# Side-chain replacements in an antibody Fv directed at a Thermococcus TonB-dependent receptor

The target was a protein from Thermococcus sp. annotated as a TonB-dependent receptor, and the sequence used may represent a single domain. The binding site was largely helical, with contributions from adjoining loops and strands.

Target sequence: MGHSIHYKTNIVRWSGFRELVKRVAYGIGYEVEVEKNYLVLNPGHPLVEPLIIEKKGMGFAKTNLIEPHHSIYLLVLHSVAFFGSVELWED

Starting antibody Fv: VH: QVQLVQSGAEVKKPGASVKVSCKASGYTFTHDEDSWVRQAPGQGLEWMGWIDTDDGDTSYNQKLQGRVTMTTDTSTSTAYMELRSLRSDDTAVYYCARGVAGPAVALGYWGQGTLVTVSS VL: DIVMTQSPDSLAVSLGERATINCKSSQSLSLGSGKLHTLTWYQQKPGQPPKLLIYWSDQRFSGVPDRFSGSGSGTDFTLTISSLQAEDVAVYYCQSWYGDTETFGQGTKLEIK

Structure prediction before any mutation:
Amino acid sequence: MGHSIHYKTNIVRWSGFRELVKRVAYGIGYEVEVEKNYLVLNPGHPLVEPLIIEKKGMGFAKTNLIEPHHSIYLLVLHSVAFFGSVELWED
Amino acid sequence: QVQLVQSGAEVKKPGASVKVSCKASGYTFTHDEDSWVRQAPGQGLEWMGWIDTDDGDTSYNQKLQGRVTMTTDTSTSTAYMELRSLRSDDTAVYYCARGVAGPAVALGYWGQGTLVTVSS
Amino acid sequence: DIVMTQSPDSLAVSLGERATINCKSSQSLSLGSGKLHTLTWYQQKPGQPPKLLIYWSDQRFSGVPDRFSGSGSGTDFTLTISSLQAEDVAVYYCQSWYGDTETFGQGTKLEIK
Repeated sequence: MGHSIHYKTNIVRWSGFRELVKRVAYGIGYEVEVEKNYLVLNPGHPLVEPLIIEKKGMGFAKTNLIEPHHSIYLLVLHSVAFFGSVELWED
Repeated sequence: QVQLVQSGAEVKKPGASVKVSCKASGYTFTHDEDSWVRQAPGQGLEWMGWIDTDDGDTSYNQKLQGRVTMTTDTSTSTAYMELRSLRSDDTAVYYCARGVAGPAVALGYWGQGTLVTVSS
Repeated sequence: DIVMTQSPDSLAVSLGERATINCKSSQSLSLGSGKLHTLTWYQQKPGQPPKLLIYWSDQRFSGVPDRFSGSGSGTDFTLTISSLQAEDVAVYYCQSWYGDTETFGQGTKLEIK
């Protein structure tokens, strides 16, 4: 089943958000890569695309509704609202 | 250990501007944001804004928008807050503050404060 | 746009007794699954800068005595001093953060009865 989460982010408290994602990744065993203008959160599941979040930009990640990864992606993306602004939708 | 040292007290006339400096010293990893908070005599704390010392992004209290500018000089580890078009009700102690490391806004390091007096 | 309201505005408590200070926000401060709250507490003594006490609503900052504790969720938060000491006489502030803004409560003055 092909299902994706789409998002548009503008993260003003970028340093704080990156620290939150690193702590989440450590706690749940995801791989994380943090760069100056983006980060990558990767559960390592063959049917779940890595979540790539830009400081300011648009993206998507195919999750195929596979749990717990789909729900974790939504929680991480919703948390952006505490560090800036986010719009998201699914298809 | 982080220390924040602010510039000295200022006496200004209405309509003037003031620029307060905040120099960070010591070895530490802190939150990248430098927050500015003021306190009028006998009053509570009022957030003025913050500046991200890594990328220069800012957010200002809308009540003060148009009169405040925050900048940084990374070569000297110094943040600046400039308040323009001063009025008597801008008389206050002005603080800079830095957050503890991590994602939360938790202002663990404060400057000593700078008294700005605006009088005619 | 968040309004932070503390209660009471002032209180007097006998040495060794429990002090309770409340803070209410105009919107929820719950982050993620609801286990984290973007609420911070500060102590300020006369002539001094504020000092950080509690962050994430219930996490004590380094060096803060364990008689200070924070609790609450959503919009309602509490700072508790379990056994008041003379050095705890101060004004206490709550602070919210959300998006790109920070908001302080009006403060609560704590005195010895």

All structures and changes in binding were computed, and none was measured. Residues were numbered sequentially along each chain, without an antibody numbering scheme.

In the starting model, the first lead, the VL loops CDR-L1 and CDR-L3 gathered around target Phe82 and Phe83. VH Glu33 and VL Glu102 formed salt bridges with target Arg13, while VH Asp55 and Asp57 paired with target Lys55.

## 1. VL W97L

VL Trp97 in CDR-L3 rested against target Phe83. Introducing W97L sharply lowered the predicted affinity, and the starting design was retained. The candidate could not be placed reliably on the target. In this setting, leucine may have been too small to replace the packing of the indole ring.

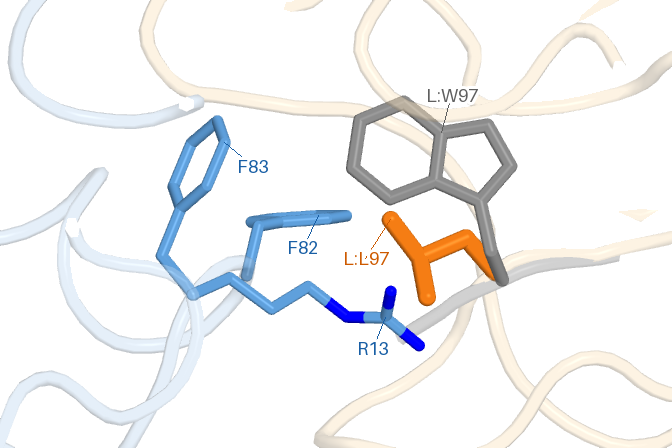
VL W97L is overlaid on the earlier design's pose, with the old side chain in gray, the new one in orange and target Arg13, Phe82 and Phe83 in blue. Each close-up shows one of several predicted models, with close polar atoms joined by dashes; the text follows the consensus of the predictions, so the two can differ.

## 2. VH G102T, P103V and V105T

In CDR-H3, VH Pro103 lay against target Gly16, Glu19, Leu20, Arg23 and Phe83. VH Gly102 grazed target Glu19 and Arg23, and VH Val105 grazed target Arg13. Together, G102T, P103V and V105T were predicted to be strongly affinity-reducing and were dropped. No dependable pose emerged. Three β-branched residues may have distorted the loop, although their individual effects could not be separated.

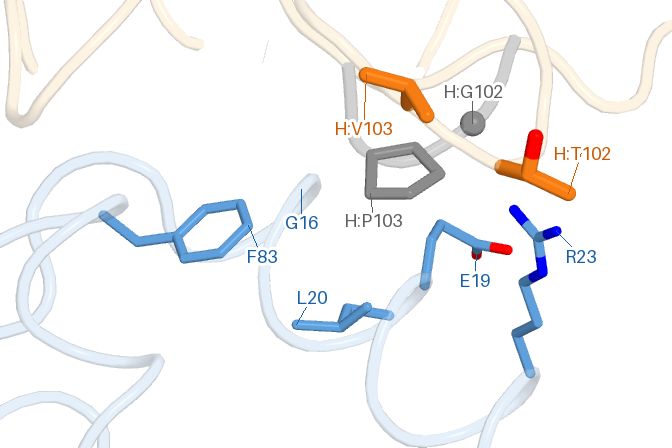
VH P103V and G102T are shown with target Gly16, Glu19, Leu20, Arg23 and Phe83.

## 3. VL Y98K

VL Tyr98 in CDR-L3 contacted target Phe82. The aromatic-to-basic replacement Y98K greatly weakened modelled binding and was not kept. The binding orientation became uncertain, plausibly because a flexible, charged side chain was a poor substitute for a ring beside phenylalanine.

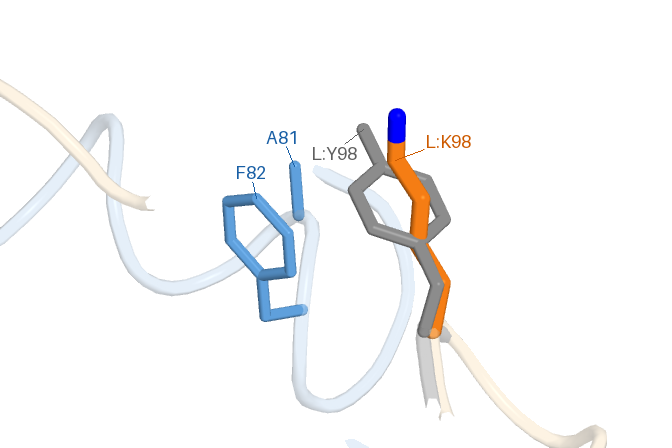
VL Y98K is shown with target Ala81 and Phe82.

## 4. VL L36Y

L36Y replaced VL Leu36, a CDR-L1 residue with no persistent target contact. Judged against the current lead, the candidate's predicted hold was neither firmer nor looser, and the lead stood. The tyrosine also failed to engage the target, which probably explained the neutral result in this pose.

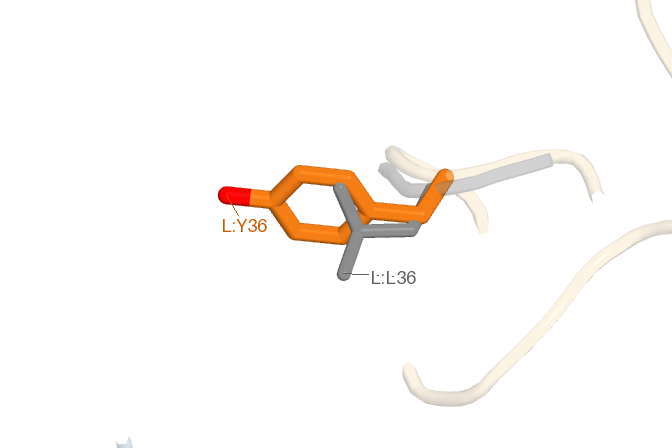
VL L36Y is shown, with no target residue near enough to be drawn.

## 5. VL L36Y, W97L and D100A

VL Leu36 lacked a stable partner, VL Trp97 contacted target Phe83, and VL Asp100 in CDR-L3 only brushed target Val12 and Arg13. Introducing L36Y, W97L and D100A together raised the predicted affinity, and this candidate became the current lead.

The Fv shifted on the target. VL Tyr36 now lay against target Leu20, Arg23 and Val24 and hydrogen-bonded to the Arg23 backbone, while VL Leu97 met target Arg13, Phe82 and Phe83. VL Ala100 settled against target Val12 and Arg13, its backbone hydrogen-bonding to Arg13 and to the main chain of target Phe82. Elsewhere, VH Asp52 gained a salt bridge to target Lys55, VL Leu31 reached target Leu20 and Phe83, and VH Pro103 left target Glu19, Leu20 and Arg23.

Smaller residues at VL positions 97 and 100 may have let CDR-L3 seat differently. Neither L36Y nor W97L had helped alone, but D100A was not tested separately, so the gain could be assigned only to the combination.

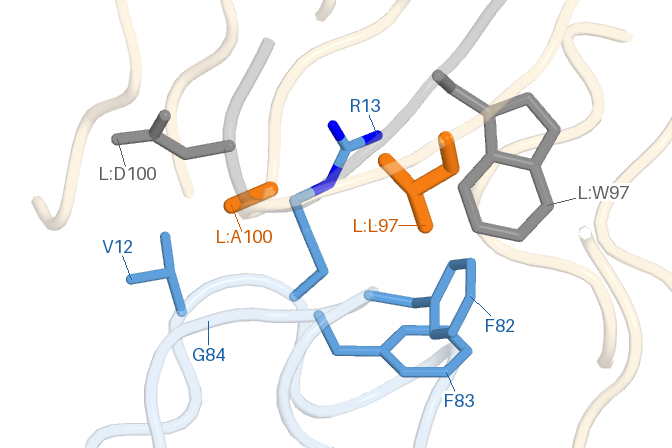
VL D100A and W97L are shown with target Val12, Arg13, Phe82, Phe83 and Gly84.

## 6. VL Y98R

In the new lead, VL Tyr98 covered target Ala81 and Phe82. Y98R was computed to be a strongly affinity-reducing replacement and was discarded. No reliable complex was obtained. Although planar, the charged guanidinium group probably suited this nonpolar patch less well than tyrosine did.

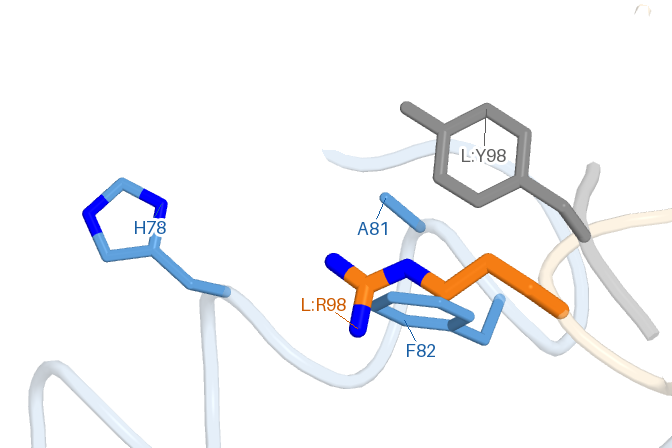
VL Y98R is overlaid on the earlier design's pose, beside target His78, Ala81 and Phe82.

## 7. VL Y98N

Y98N again removed the VL Tyr98 ring from target Ala81 and Phe82. This small, neutral replacement greatly weakened predicted binding, leaving the lead unchanged. The pose was again unresolved, suggesting that loss of the tyrosine, more than added charge, was the shared problem at this position.

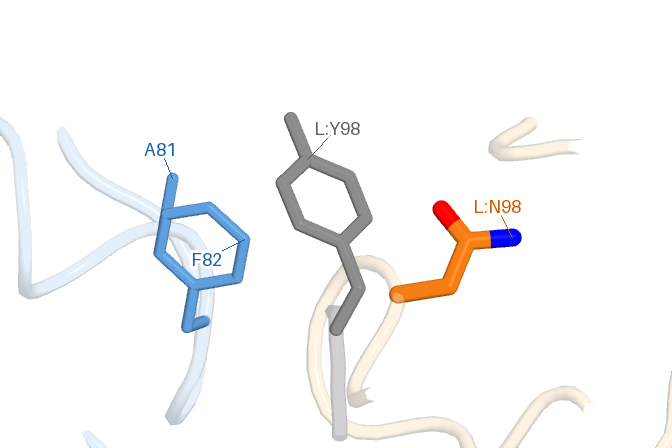
VL Y98N is shown with target Ala81 and Phe82.

## 8. VL E102D

E102D shortened VL Glu102, the CDR-L3 salt-bridge partner of target Arg13. Relative to the current lead, the candidate's modelled hold was far looser, and glutamate was retained. No trustworthy pose was available to interpret. Because the charge was conserved, side-chain reach or geometry probably mattered.

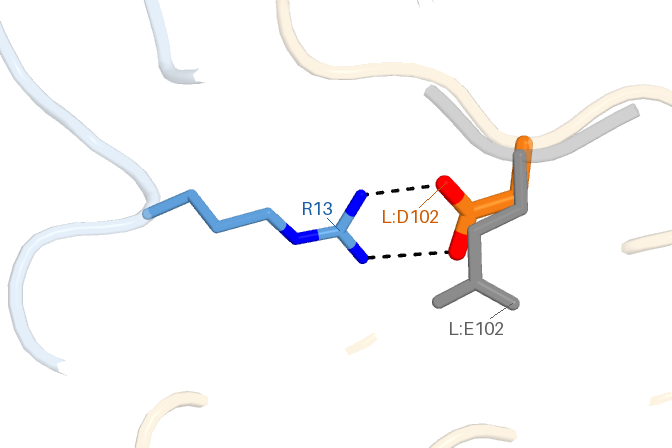
VL E102D is shown with target Arg13.

## 9. VL G32I

VL Gly32 in CDR-L1 hydrogen-bonded through its backbone to target Ser79. Introducing G32I greatly raised the predicted affinity, and the replacement was carried forward.

In place of that bond, the isoleucine packed against target Val24, Leu75 and Val76. Burial of this aliphatic helical surface, which glycine had no side chain to cover, was the likely source of the gain. VL Thr38 also picked up target Phe82. Contacts were lost between VL Leu31 and target Phe83, VL Trp56 and target Arg23, and VL Leu97 and target Phe82.

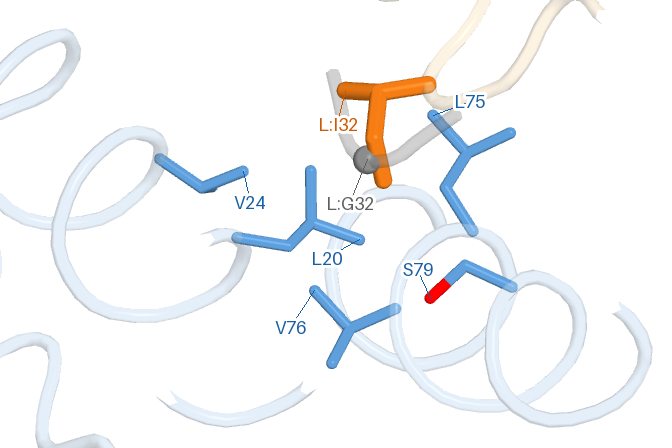
VL G32I is shown with target Leu20, Val24, Leu75, Val76 and Ser79.

## 10. VH D32N

VH Asp32 in CDR-H1 now made only glancing contact with target Arg18. In the modelled complex, D32N was affinity-reducing, and it was not adopted. The asparagine had no lasting partner, although VL Trp56 regained target Arg23. The contacts explained little, but a longer-range attraction between the aspartate and target Arg18 may have been lost.

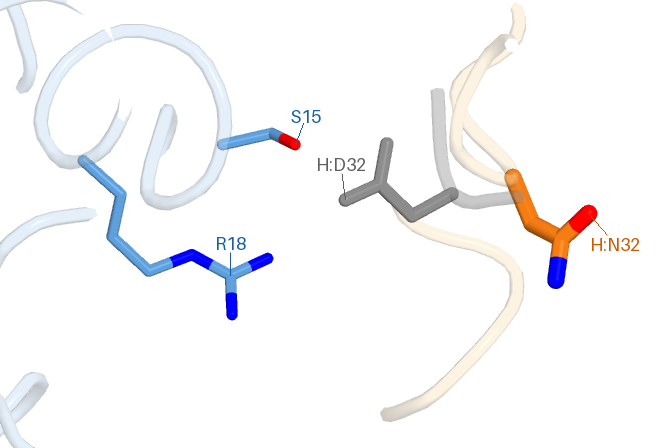
VH D32N is shown with target Ser15 and Arg18.

## 11. VL L31Y

VL Leu31 in CDR-L1 sat among target Leu20, Ser79 and Phe82. The aliphatic-to-aromatic replacement L31Y greatly weakened computed binding and was rejected.

Tyrosine kept the same partners, but other contacts changed. VH Pro103 returned to target Glu19, Leu20 and Arg23, whereas VH Asp52 lost its salt bridge to target Lys55, VH Ala104 left target Ser15, and VL Tyr36 no longer packed against target Arg23. The bulkier ring may have pushed the Fv into a less favorable orientation.

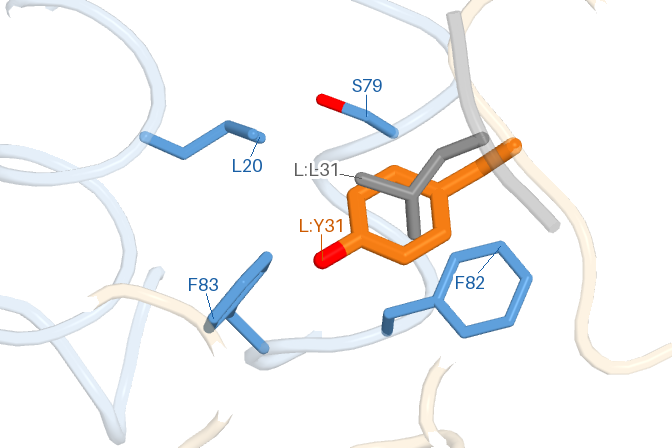
VL L31Y is shown with target Leu20, Ser79, Phe82 and Phe83.

## 12. VH T58S with VL Y98W and E102D

VH Thr58 in CDR-H2 skimmed target Val12, VL Tyr98 covered target Ala81 and Phe82, and VL Glu102 paired with target Arg13. With T58S, Y98W and E102D, the predicted hold was far looser than that of the current lead, which was kept.

VH Ser58 made no stable contact, VL Trp98 retained only target Phe82, and VL Asp102 preserved the salt bridge. VL Thr38 lost target Phe82, and VL Ala100 lost both target Val12 and its main-chain bond to Phe82. CDR-L3 may therefore have been displaced. E102D had been damaging alone in an earlier lead, but its share here was not isolated.

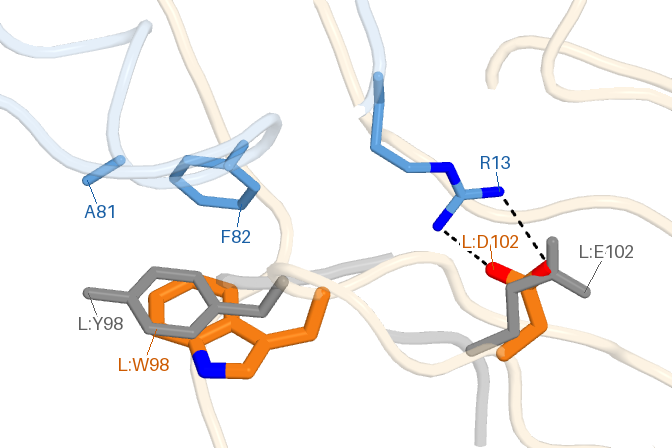
VL Y98W and E102D are shown with target Arg13, Ala81 and Phe82.

## 13. VH D32G and D57L with VL A100L

VH Asp32 lightly touched target Arg18, and VH Asp57 in CDR-H2 paired with target Lys55. VL Ala100 lay against target Val12 and Arg13, with backbone hydrogen bonds to target Arg13 and Phe82. Introducing D32G, D57L and A100L sharply lowered the predicted affinity, and none was retained. The candidate had no well-defined pose. Lost charge pairing and crowding at VL position 100 were both plausible causes.

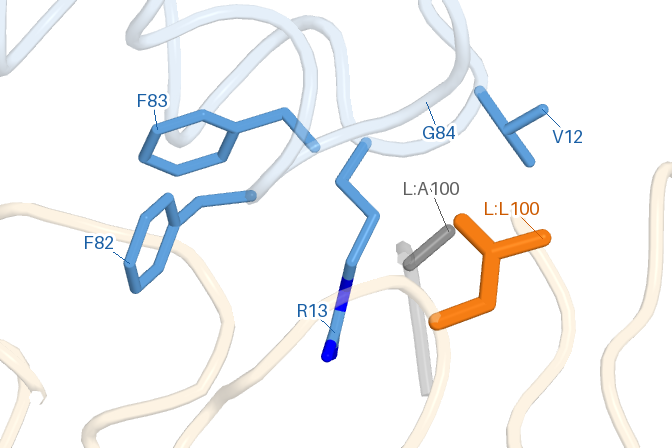
VL A100L is shown with target Val12, Arg13, Phe82, Phe83 and Gly84.

## 14. VH D54Q

VH Asp54 in CDR-H2 formed a salt bridge with target Lys36. D54Q was predicted to be essentially affinity-neutral, and the lead remained. Glutamine made no persistent contact, so the bridge apparently contributed little, as is common for solvent-exposed ion pairs.

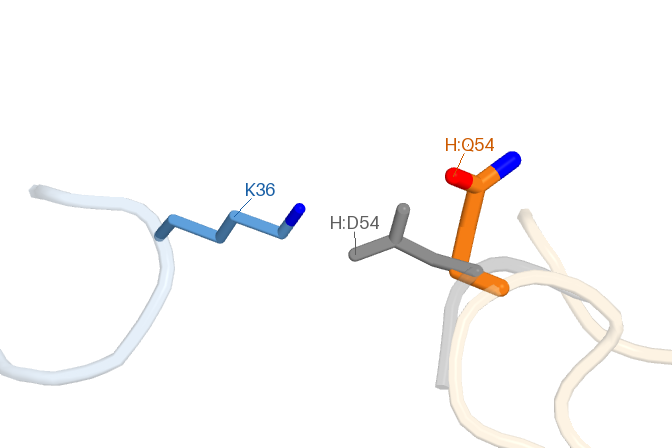
VH D54Q is shown with target Lys36.

## 15. VH P103V

In the current lead, VH Pro103 in CDR-H3 had no stable target contact. The single replacement P103V strengthened predicted binding and was adopted.

The backbones of VH Val103 and Gly102 both gained hydrogen bonds to target Glu19, while VH Glu33 lost its salt bridge to target Arg13. Proline lacks an amide hydrogen, so replacing it probably supplied a donor and let the loop turn toward the carboxylate. In candidate 2, by contrast, P103V had come with two threonines, at a stage when the proline still packed against the target.

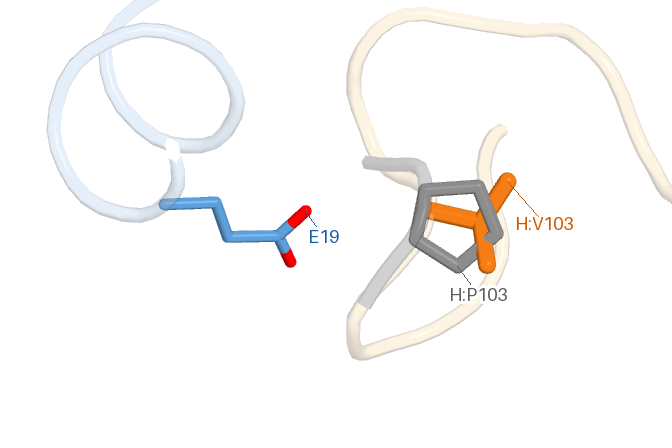
VH P103V is shown with target Glu19.

## 16. VH D54G

D54G removed the VH Asp54 side chain, which still paired with target Lys36. Judged against the current lead, the modelled hold was about the same, and aspartate was kept. Glycine formed no lasting contact, again suggesting that this salt bridge was dispensable.

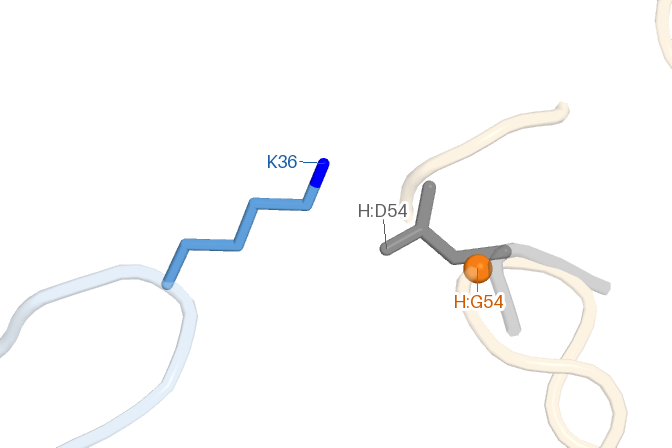
VH D54G is shown with target Lys36.

## Final design and interface preferences

Candidate 15 was the best design overall, carrying VH P103V and VL G32I, L36Y, W97L and D100A. Its interface was modelled with confidence, and its predicted binding was far stronger than that of the starting Fv.

Final sequence: VH: QVQLVQSGAEVKKPGASVKVSCKASGYTFTHDEDSWVRQAPGQGLEWMGWIDTDDGDTSYNQKLQGRVTMTTDTSTSTAYMELRSLRSDDTAVYYCARGVAGVAVALGYWGQGTLVTVSS VL: DIVMTQSPDSLAVSLGERATINCKSSQSLSLISGKYHTLTWYQQKPGQPPKLLIYWSDQRFSGVPDRFSGSGSGTDFTLTISSLQAEDVAVYYCQSLYGATETFGQGTKLEIK

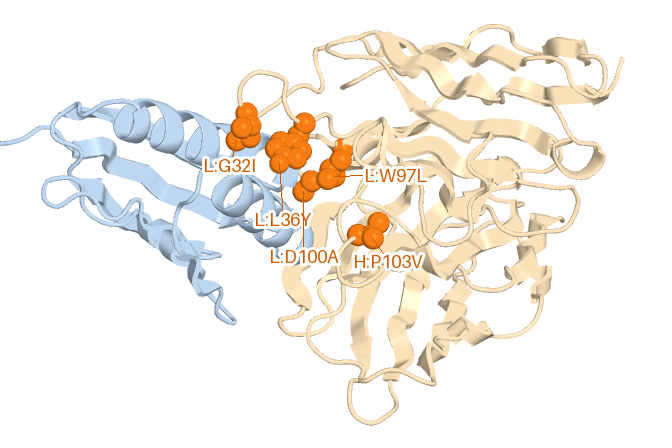
The whole final complex is shown with the target in pale blue, the binder in pale orange and side chains that differ from the start as orange spheres.

The predictions favored nonpolar coverage of the target helices by VL. The clearest single gain came from isoleucine at VL position 32, against target Val24, Leu75 and Val76. Nearby, leucine was preferred to tyrosine at VL position 31, and VL Tyr98 over target Ala81 and Phe82 was preferred to lysine, arginine or asparagine. VL Tyr36, Leu97 and the small Ala100 were favored as a set, with the CDR-L3 backbone close enough to bond to that of target Ala81 and Phe82.

Among polar features, the predictions favored a full-length glutamate at VL position 102 for target Arg13, aspartate over asparagine at VH position 32, and a CDR-H3 backbone free to hydrogen-bond to target Glu19. VH Asp52, Asp55 and Asp57 complemented target Lys55 but were not tested individually, whereas VH Asp54 tolerated replacement. The changes to avoid, by these predictions, were removing VL Tyr98, shortening VL Glu102, adding bulk at VL position 31 or possibly 100, and making VL W97L without its accompanying replacements.